Side-chain swaps in a minibinder against phosphopantetheine adenylyltransferase

The target is phosphopantetheine adenylyltransferase from Mollicutes: MKRAIYPGSFDPFHEGHLNILLKASKLFDEVIIVITKNIAKNSNPDLKSRVDKIKLMTKDIKNVKIEINENQLTAEFAKNRDVQYVVRGIRDAQTLEYEIELNDGNKSLFKDLETVLFLSDNENRKISSSLLKEIEKYKNKEN

The starting minibinder is: MIDIREFMAKFYQGSEEEQEKAVRELIELARYAKEKGKKEELRAAEMILYEILADSDDDAEEIRDVLRELRQ

Computed backbone of the complex, before any changes:
Amino acid sequence: MKRAIYPGSFDPFHEGHLNILLKASKLFDEVIIVITKNIAKNSNPDLKSRVDKIKLMTKDIKNVKIEINENQLTAEFAKNRDVQYVVRGIRDAQTLEYEIELNDGNKSLFKDLETVLFLSDNENRKISSSLLKEIEKYKNKEN
Amino acid sequence: MIDIREFMAKFYQGSEEEQEKAVRELIELARYAKEKGKKEELRAAEMILYEILADSDDDAEEIRDVLRELRQ
């Protein structure tokens, strides 16, 4: 049985994440969506809302489950569950460089952990571009 | 010595301001570790920075630049 983790903050989970998850679900017997928990005492933690949105968007995918990562590195989380694959999406060449470094670090903690990179479909890369454009608007508006 | 699990637990529980401060302190510790040749401490800091980069939203450029600097 080949299981993979798909880690992220998923705040919020969106079509780009779903695109990568669908590719992973076709390759692995099970994919564990791993949500990084952010609990701030003075903010309204919305973990339930993130979980509910993922459940809604993935309800037709039968081999997916959701877990929470409260305090572990990705490789440690995978090792504790004996999961040998981590799924990530990649949108550009700059991201690939950092994925190589992350993979090196992960293998130093869990030698048998393999990173599987899926290329985002073109439409889903536009979602990321829109986010970056929005951030630039805020920065430029202050000048 | 960086306790990775302790760092990640505090980081995930922190406010946005507390997270930003923790990242800045981690970067300074990583630079110091590199300067002093503390290889294990540098590696631990890099692993945390890569994990934060992989999970981050919008301030990834600074972390990317620092990680590139540390590799030199």

All structures and effects on binding described here are computed predictions, not measurements.

The first design makes the swap M47->Y in the binder's third helix, and its predicted affinity is higher. Methionine rests only against target L109. In a shifted pose, tyrosine also reaches target L73, L102 and G105 and hydrogen bonds to N106. The ring probably fills this largely nonpolar patch better while offering a polar group to the asparagine. Y47 is carried forward.

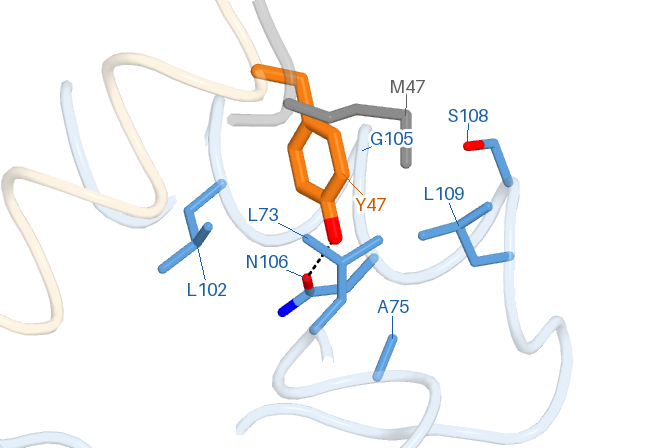
M47->Y near target L73, L102, N106 and L109, with the old side chain gray, the new one orange and target residues blue. Dashes in these pictures mark polar contacts in a single prediction; some don't hold up in repeat predictions, and the text doesn't count them.

The next design combines R5->D, Y32->E and Y47->F and is expected to be a weaker binder. No reliable pose emerges, so its contacts cannot be read. Aspartate would replace a salt bridge to target E76 with like charges, and phenylalanine lacks a hydroxyl for target N106, whereas binder Y32 has no steady contact to lose. The cause is unresolved, and the swaps are dropped.

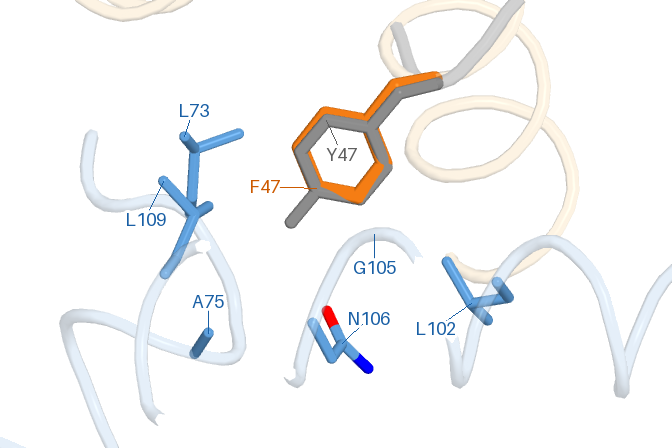
Y47->F among target L73, L102, N106 and L109.

With D55->I, in the third helix, predicted affinity rises. Aspartate lies against target T36, while isoleucine packs against target I39 and preserves the backbone hydrogen bond to target S9. Because that bond needs no particular side chain, the site can plausibly exchange a charge that is costly to bury for hydrophobic contact. I55 is kept.

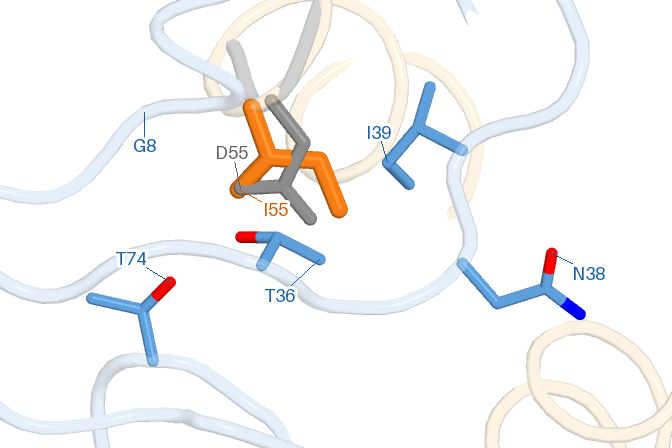
D55->I near target G8, T36 and I39.

R68->Y, in the fourth helix, leaves predicted affinity about the same. Arginine hydrogen bonds to target Y98, which the tyrosine only grazes, suggesting that this bond contributes little. R68 stays.

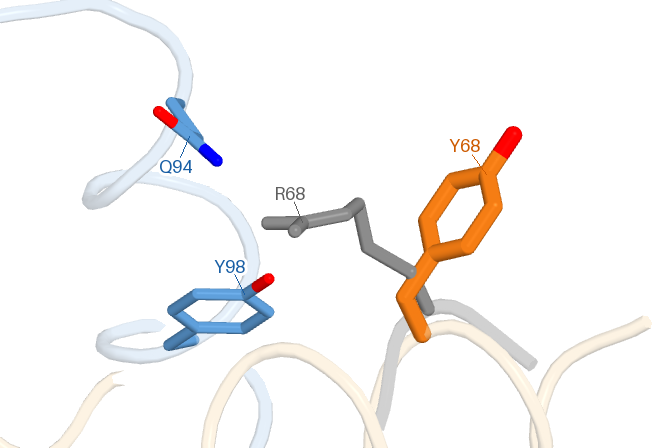
R68->Y beside target Q94 and Y98.

The design with M8->I, in the first helix, is expected to be a stronger binder. Isoleucine retains methionine's contact with target L73 and adds Q72. Elsewhere, binder Q13 gains a hydrogen bond to the backbone of target E70, and binder I55 reaches target P7. The branched, less flexible side chain may seat the helix more snugly. I8 joins the best design so far.

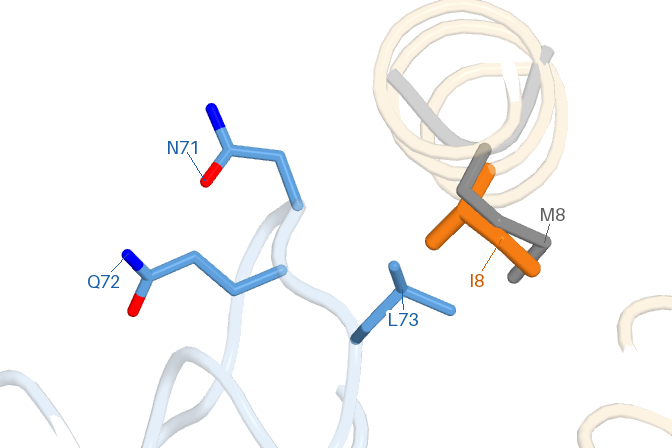
M8->I beside target N71, Q72 and L73.

D58->H, in the loop after the third helix, makes no appreciable difference to predicted affinity. Aspartate's hydrogen bond to target S130 gives way to glancing contacts with target K41 and K133. That bond appears dispensable, and the swap is not adopted.

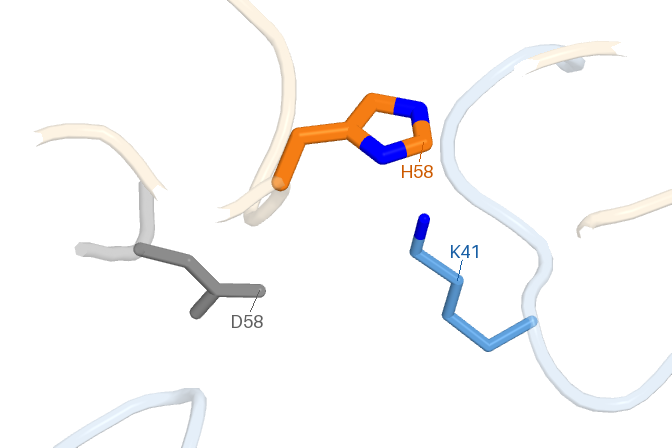
D58->H near target K41, with the old binder laid onto the new pose.

Predicted affinity also holds steady when Q13->S, D58->L and R68->Y are combined. The three positions give up their hydrogen bonds to target E70, S130 and Y98, respectively, and keep faint contact at most. These bonds seem to matter little, although a new contact between binder S56 and target I39 may compensate. The best design so far is unchanged.

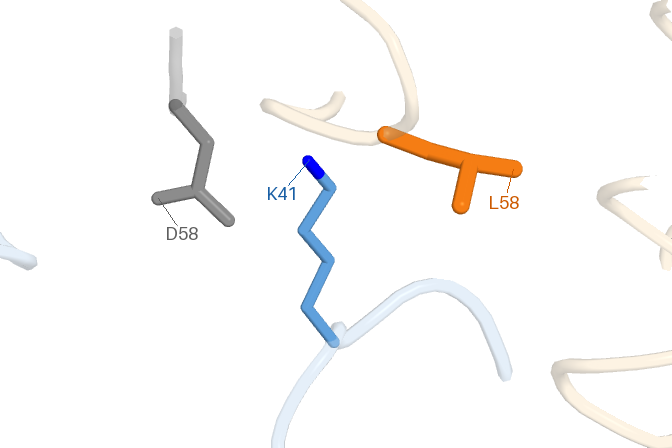
D58->L near target K41, with the old binder laid onto the new pose.

A design with S56->N, D58->H and R64->K has higher predicted affinity. Histidine now lies against target T95, Y98 and E99 and hydrogen bonds to E99, a setting suited to a polar ring. Binder N56, like the serine, hardly meets the target, and K64 rests on target Y98 as arginine does. Since D58->H alone is neutral, the accompanying swaps may help the loop find this arrangement. All three are carried forward.

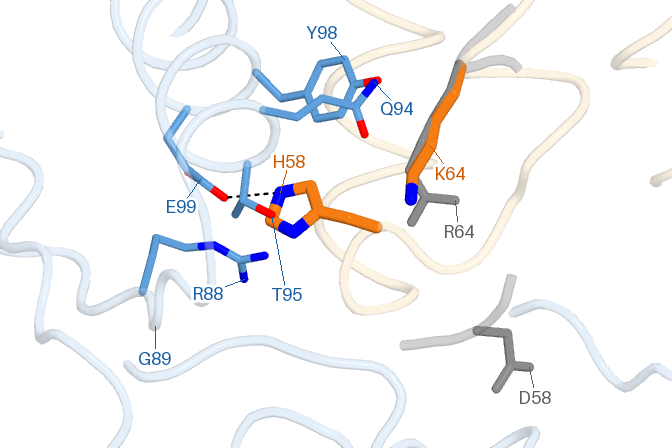
D58->H and R64->K near target T95, Y98 and E99, with the old binder laid onto the new pose.

Y12->S, in the first helix, lowers predicted affinity. Tyrosine spans target T36 and N71, but serine reaches only N71. A large side chain seems necessary to bridge these two loops or strand ends of the target, so Y12 is retained.

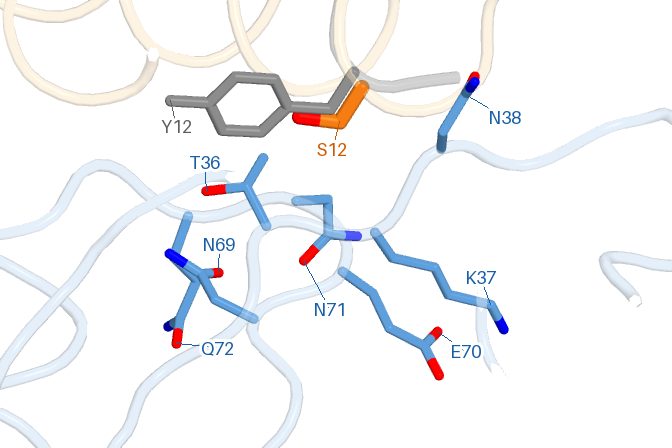
Y12->S near target T36, E70 and N71.

The design carrying I8->V, Q13->M, D57->P and R68->I is expected to be a much weaker binder. The shorter valine keeps target L73 but loses Q72, and methionine trades the hydrogen bond to target E70 for packing on N71. Proline, which has neither a carboxylate nor a backbone NH, loses the bonds that binder D57 makes to target H17 and R91. Position 68 remains marginal. The losses at 8 and 57 are plausible causes, though neither is isolated, and all four swaps are discarded.

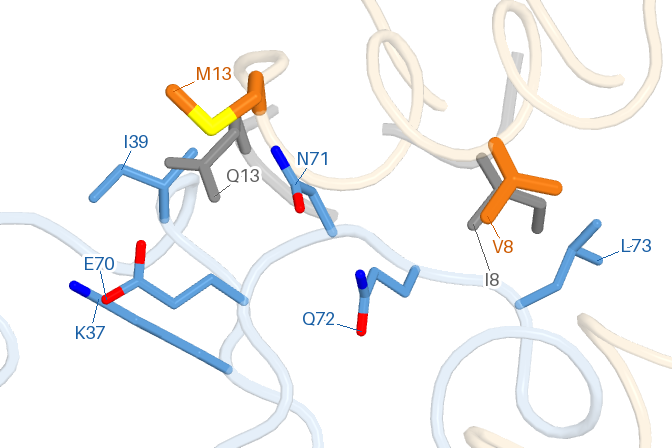
I8->V and Q13->M near target E70, N71, Q72 and L73.

Together, E51->H, L53->Y, H58->N and D59->H reduce predicted affinity sharply. In the third helix, binder H51 still touches target L73 but lacks glutamate's hydrogen bonds to T74, while binder Y53 takes over leucine's contact with target Y98. In the loop, position 58 leaves the target patch around E99, and position 59 loses its bond to target S130. Removing several polar anchors at once probably accounts for the drop, and none of the swaps is kept.

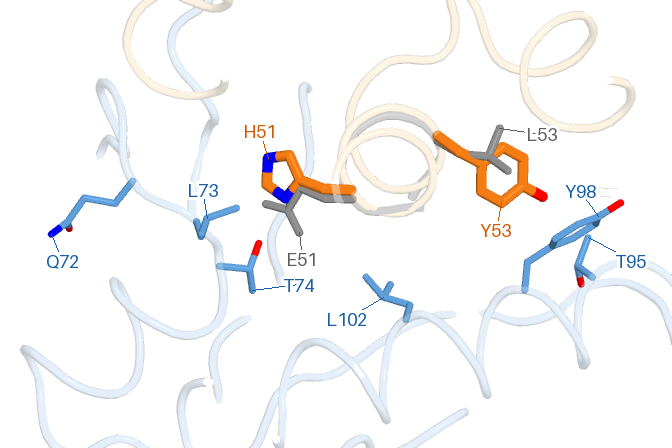
E51->H and L53->Y near target L73, T74 and Y98.

For G14->S, in the loop after the first helix, predicted affinity is essentially unchanged. Glycine has no steady contact and serine merely brushes target I39, as fits a peripheral position. G14 stays.

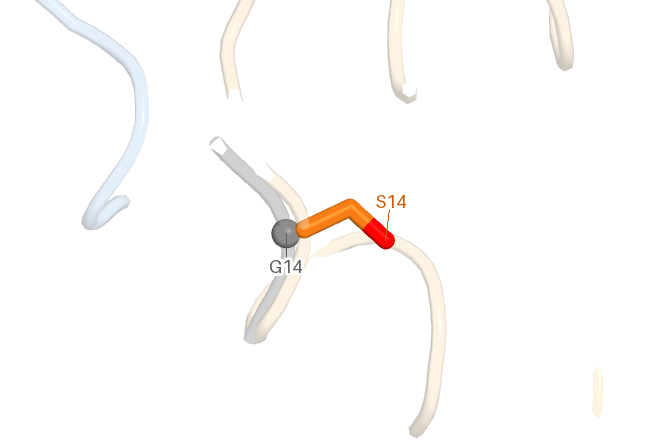
G14->S, with no target residue close enough to be drawn.

Combining R5->S, E16->A, I55->D and R68->K gives a far lower predicted affinity. Position 5 loses its salt bridge to target E76, position 16 loses target A40 and K41, and position 68 remains on the fringe. Aspartate at 55 keeps target T36 and a hydrogen bond to S9, but not isoleucine's packing against P7, G8 and S9. This reverses an earlier favorable single swap and so probably explains part of the loss. The design is set aside.

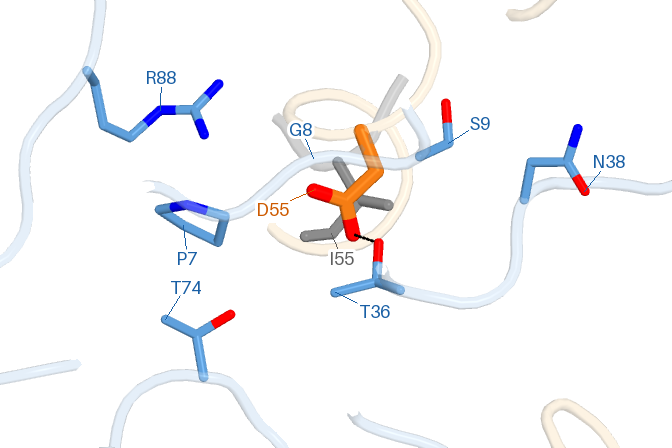
I55->D among target P7, G8, S9 and T36.

With F11->M, E20->A, Y47->R and H58->Y, the design is expected to be a much weaker binder. Arginine at 47 keeps target G105 and L109 and bonds to S108, but loses L73, L102 and N106. Binder Y58 reproduces the histidine's contacts, M11 gains target I39, and position 20 stays clear of the target. Placing a charge in the leucine-lined patch is the likeliest cause, though it is not tested alone. These swaps are also dropped.

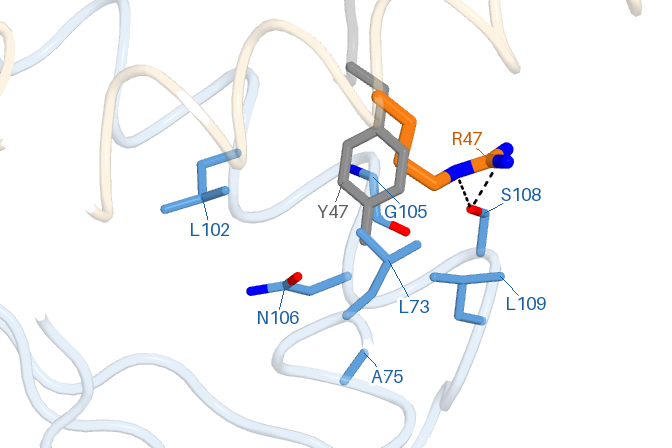
Y47->R among target L73, L102, N106, S108 and L109.

Q13->N has no clear effect on predicted affinity. The shorter amide hydrogen bonds to target K37 instead of the E70 backbone, apparently an even exchange. Q13 is retained.

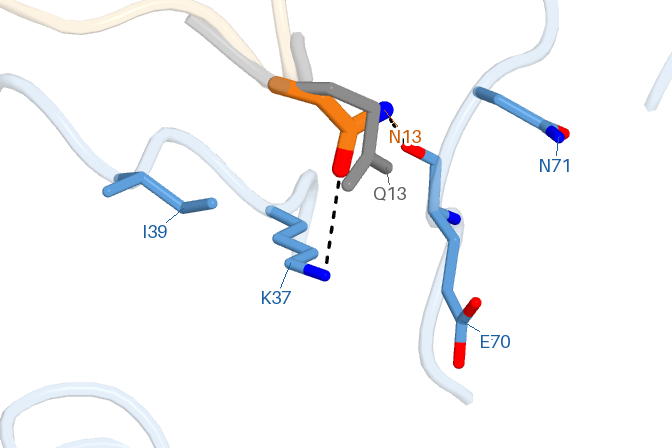
Q13->N near target K37 and E70.

A design with R5->S, S15->G, A60->N and V66->G is expected to be a stronger binder. Serine at 5 replaces the salt bridge to target E76 with a hydrogen bond, binder G15 skims target A40 and K41, and positions 60 and 66 make no steady contact before or after. The contacts do not explain the gain, but they suggest that the salt bridge is not essential. All four swaps enter the best design so far.

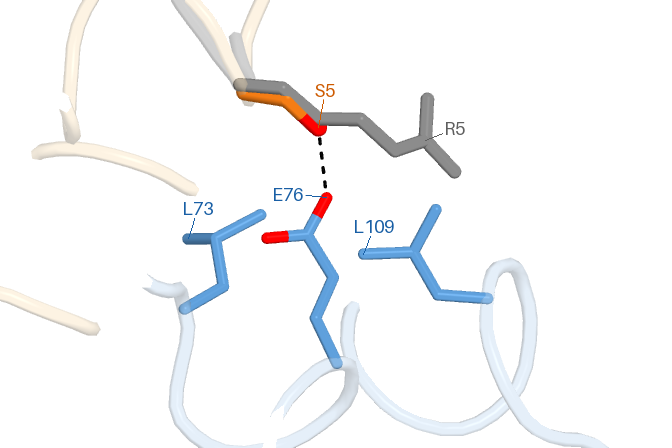
R5->S near target L73, E76 and L109.

Predicted affinity stays level with Y50->H, in the third helix. Both rings pack against target Y98, E101 and L102, so a flat side chain of either size seems adequate. Y50 is kept.

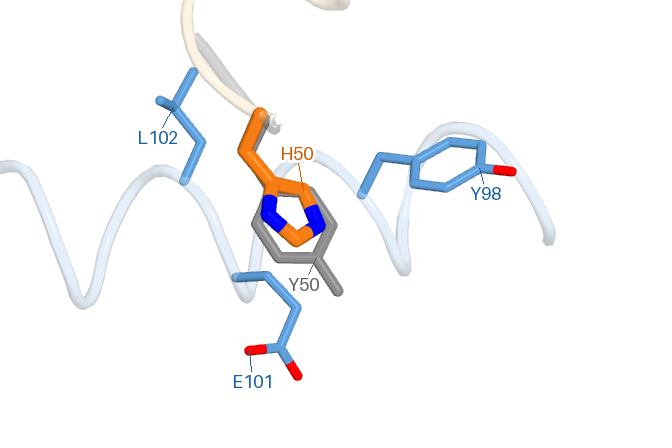
Y50->H against target Y98, E101 and L102.

D59->H, now on its own, lowers predicted affinity. Aspartate hydrogen bonds to target S130, whereas histidine finds no steady partner, and binder I8 and Y12 lose target Q72 and N71, respectively. The small acceptor may help hold the loop in place. D59 stays.

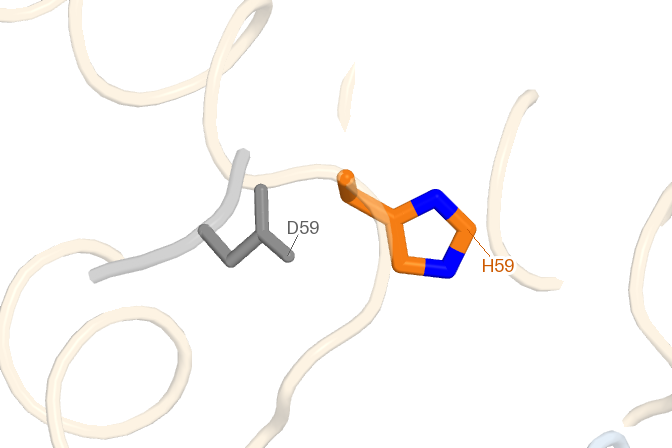
D59->H, with the old binder laid onto the new pose and no target residue close enough to be drawn.

The best design overall carries R5->S, M8->I, S15->G, M47->Y, D55->I, S56->N, D58->H, A60->N, R64->K and V66->G. Its interface is confidently modelled, and its predicted affinity is far higher than that of the start.

Its sequence is: MIDISEFIAKFYQGGEEEQEKAVRELIELARYAKEKGKKEELRAAEYILYEILAINDHDNEEIKDGLRELRQ

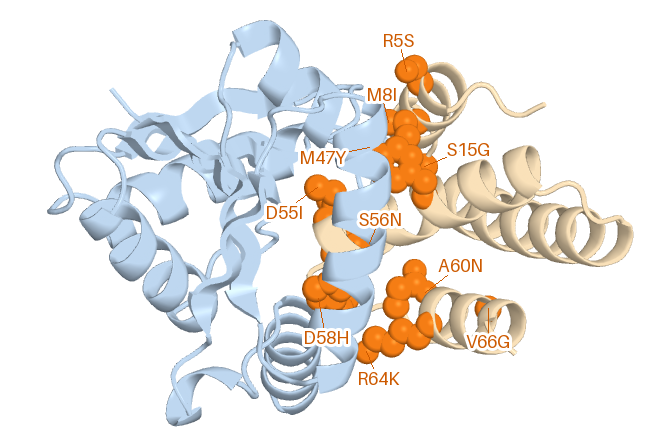
The final complex, with the target pale blue, the binder pale orange and side chains that differ from the start as orange spheres.

The predictions favor a binder that covers the target's nonpolar patches and hydrogen bonds at their edges. Single swaps give the firmest support: tyrosine at binder position 47 for target L73, L102, N106 and L109, isoleucine at 55 for the target's P7 to S9 segment, isoleucine at 8 for target Q72 and L73, a large ring at 12 for target T36 and N71, and aspartate at 59 for target S130.

Combined swaps suggest, less firmly, keeping binder E51 for target T74, binder D57 for target H17 and R91, and a polar ring at 58 for target Y98 and E99. Position 50 accepts either ring tried, and positions 13, 14 and 68 appear tolerant. The predictions argue against charge at 47 or 55, a small side chain at 12, and swaps that remove the hydrogen bonds at 51, 57 or 59.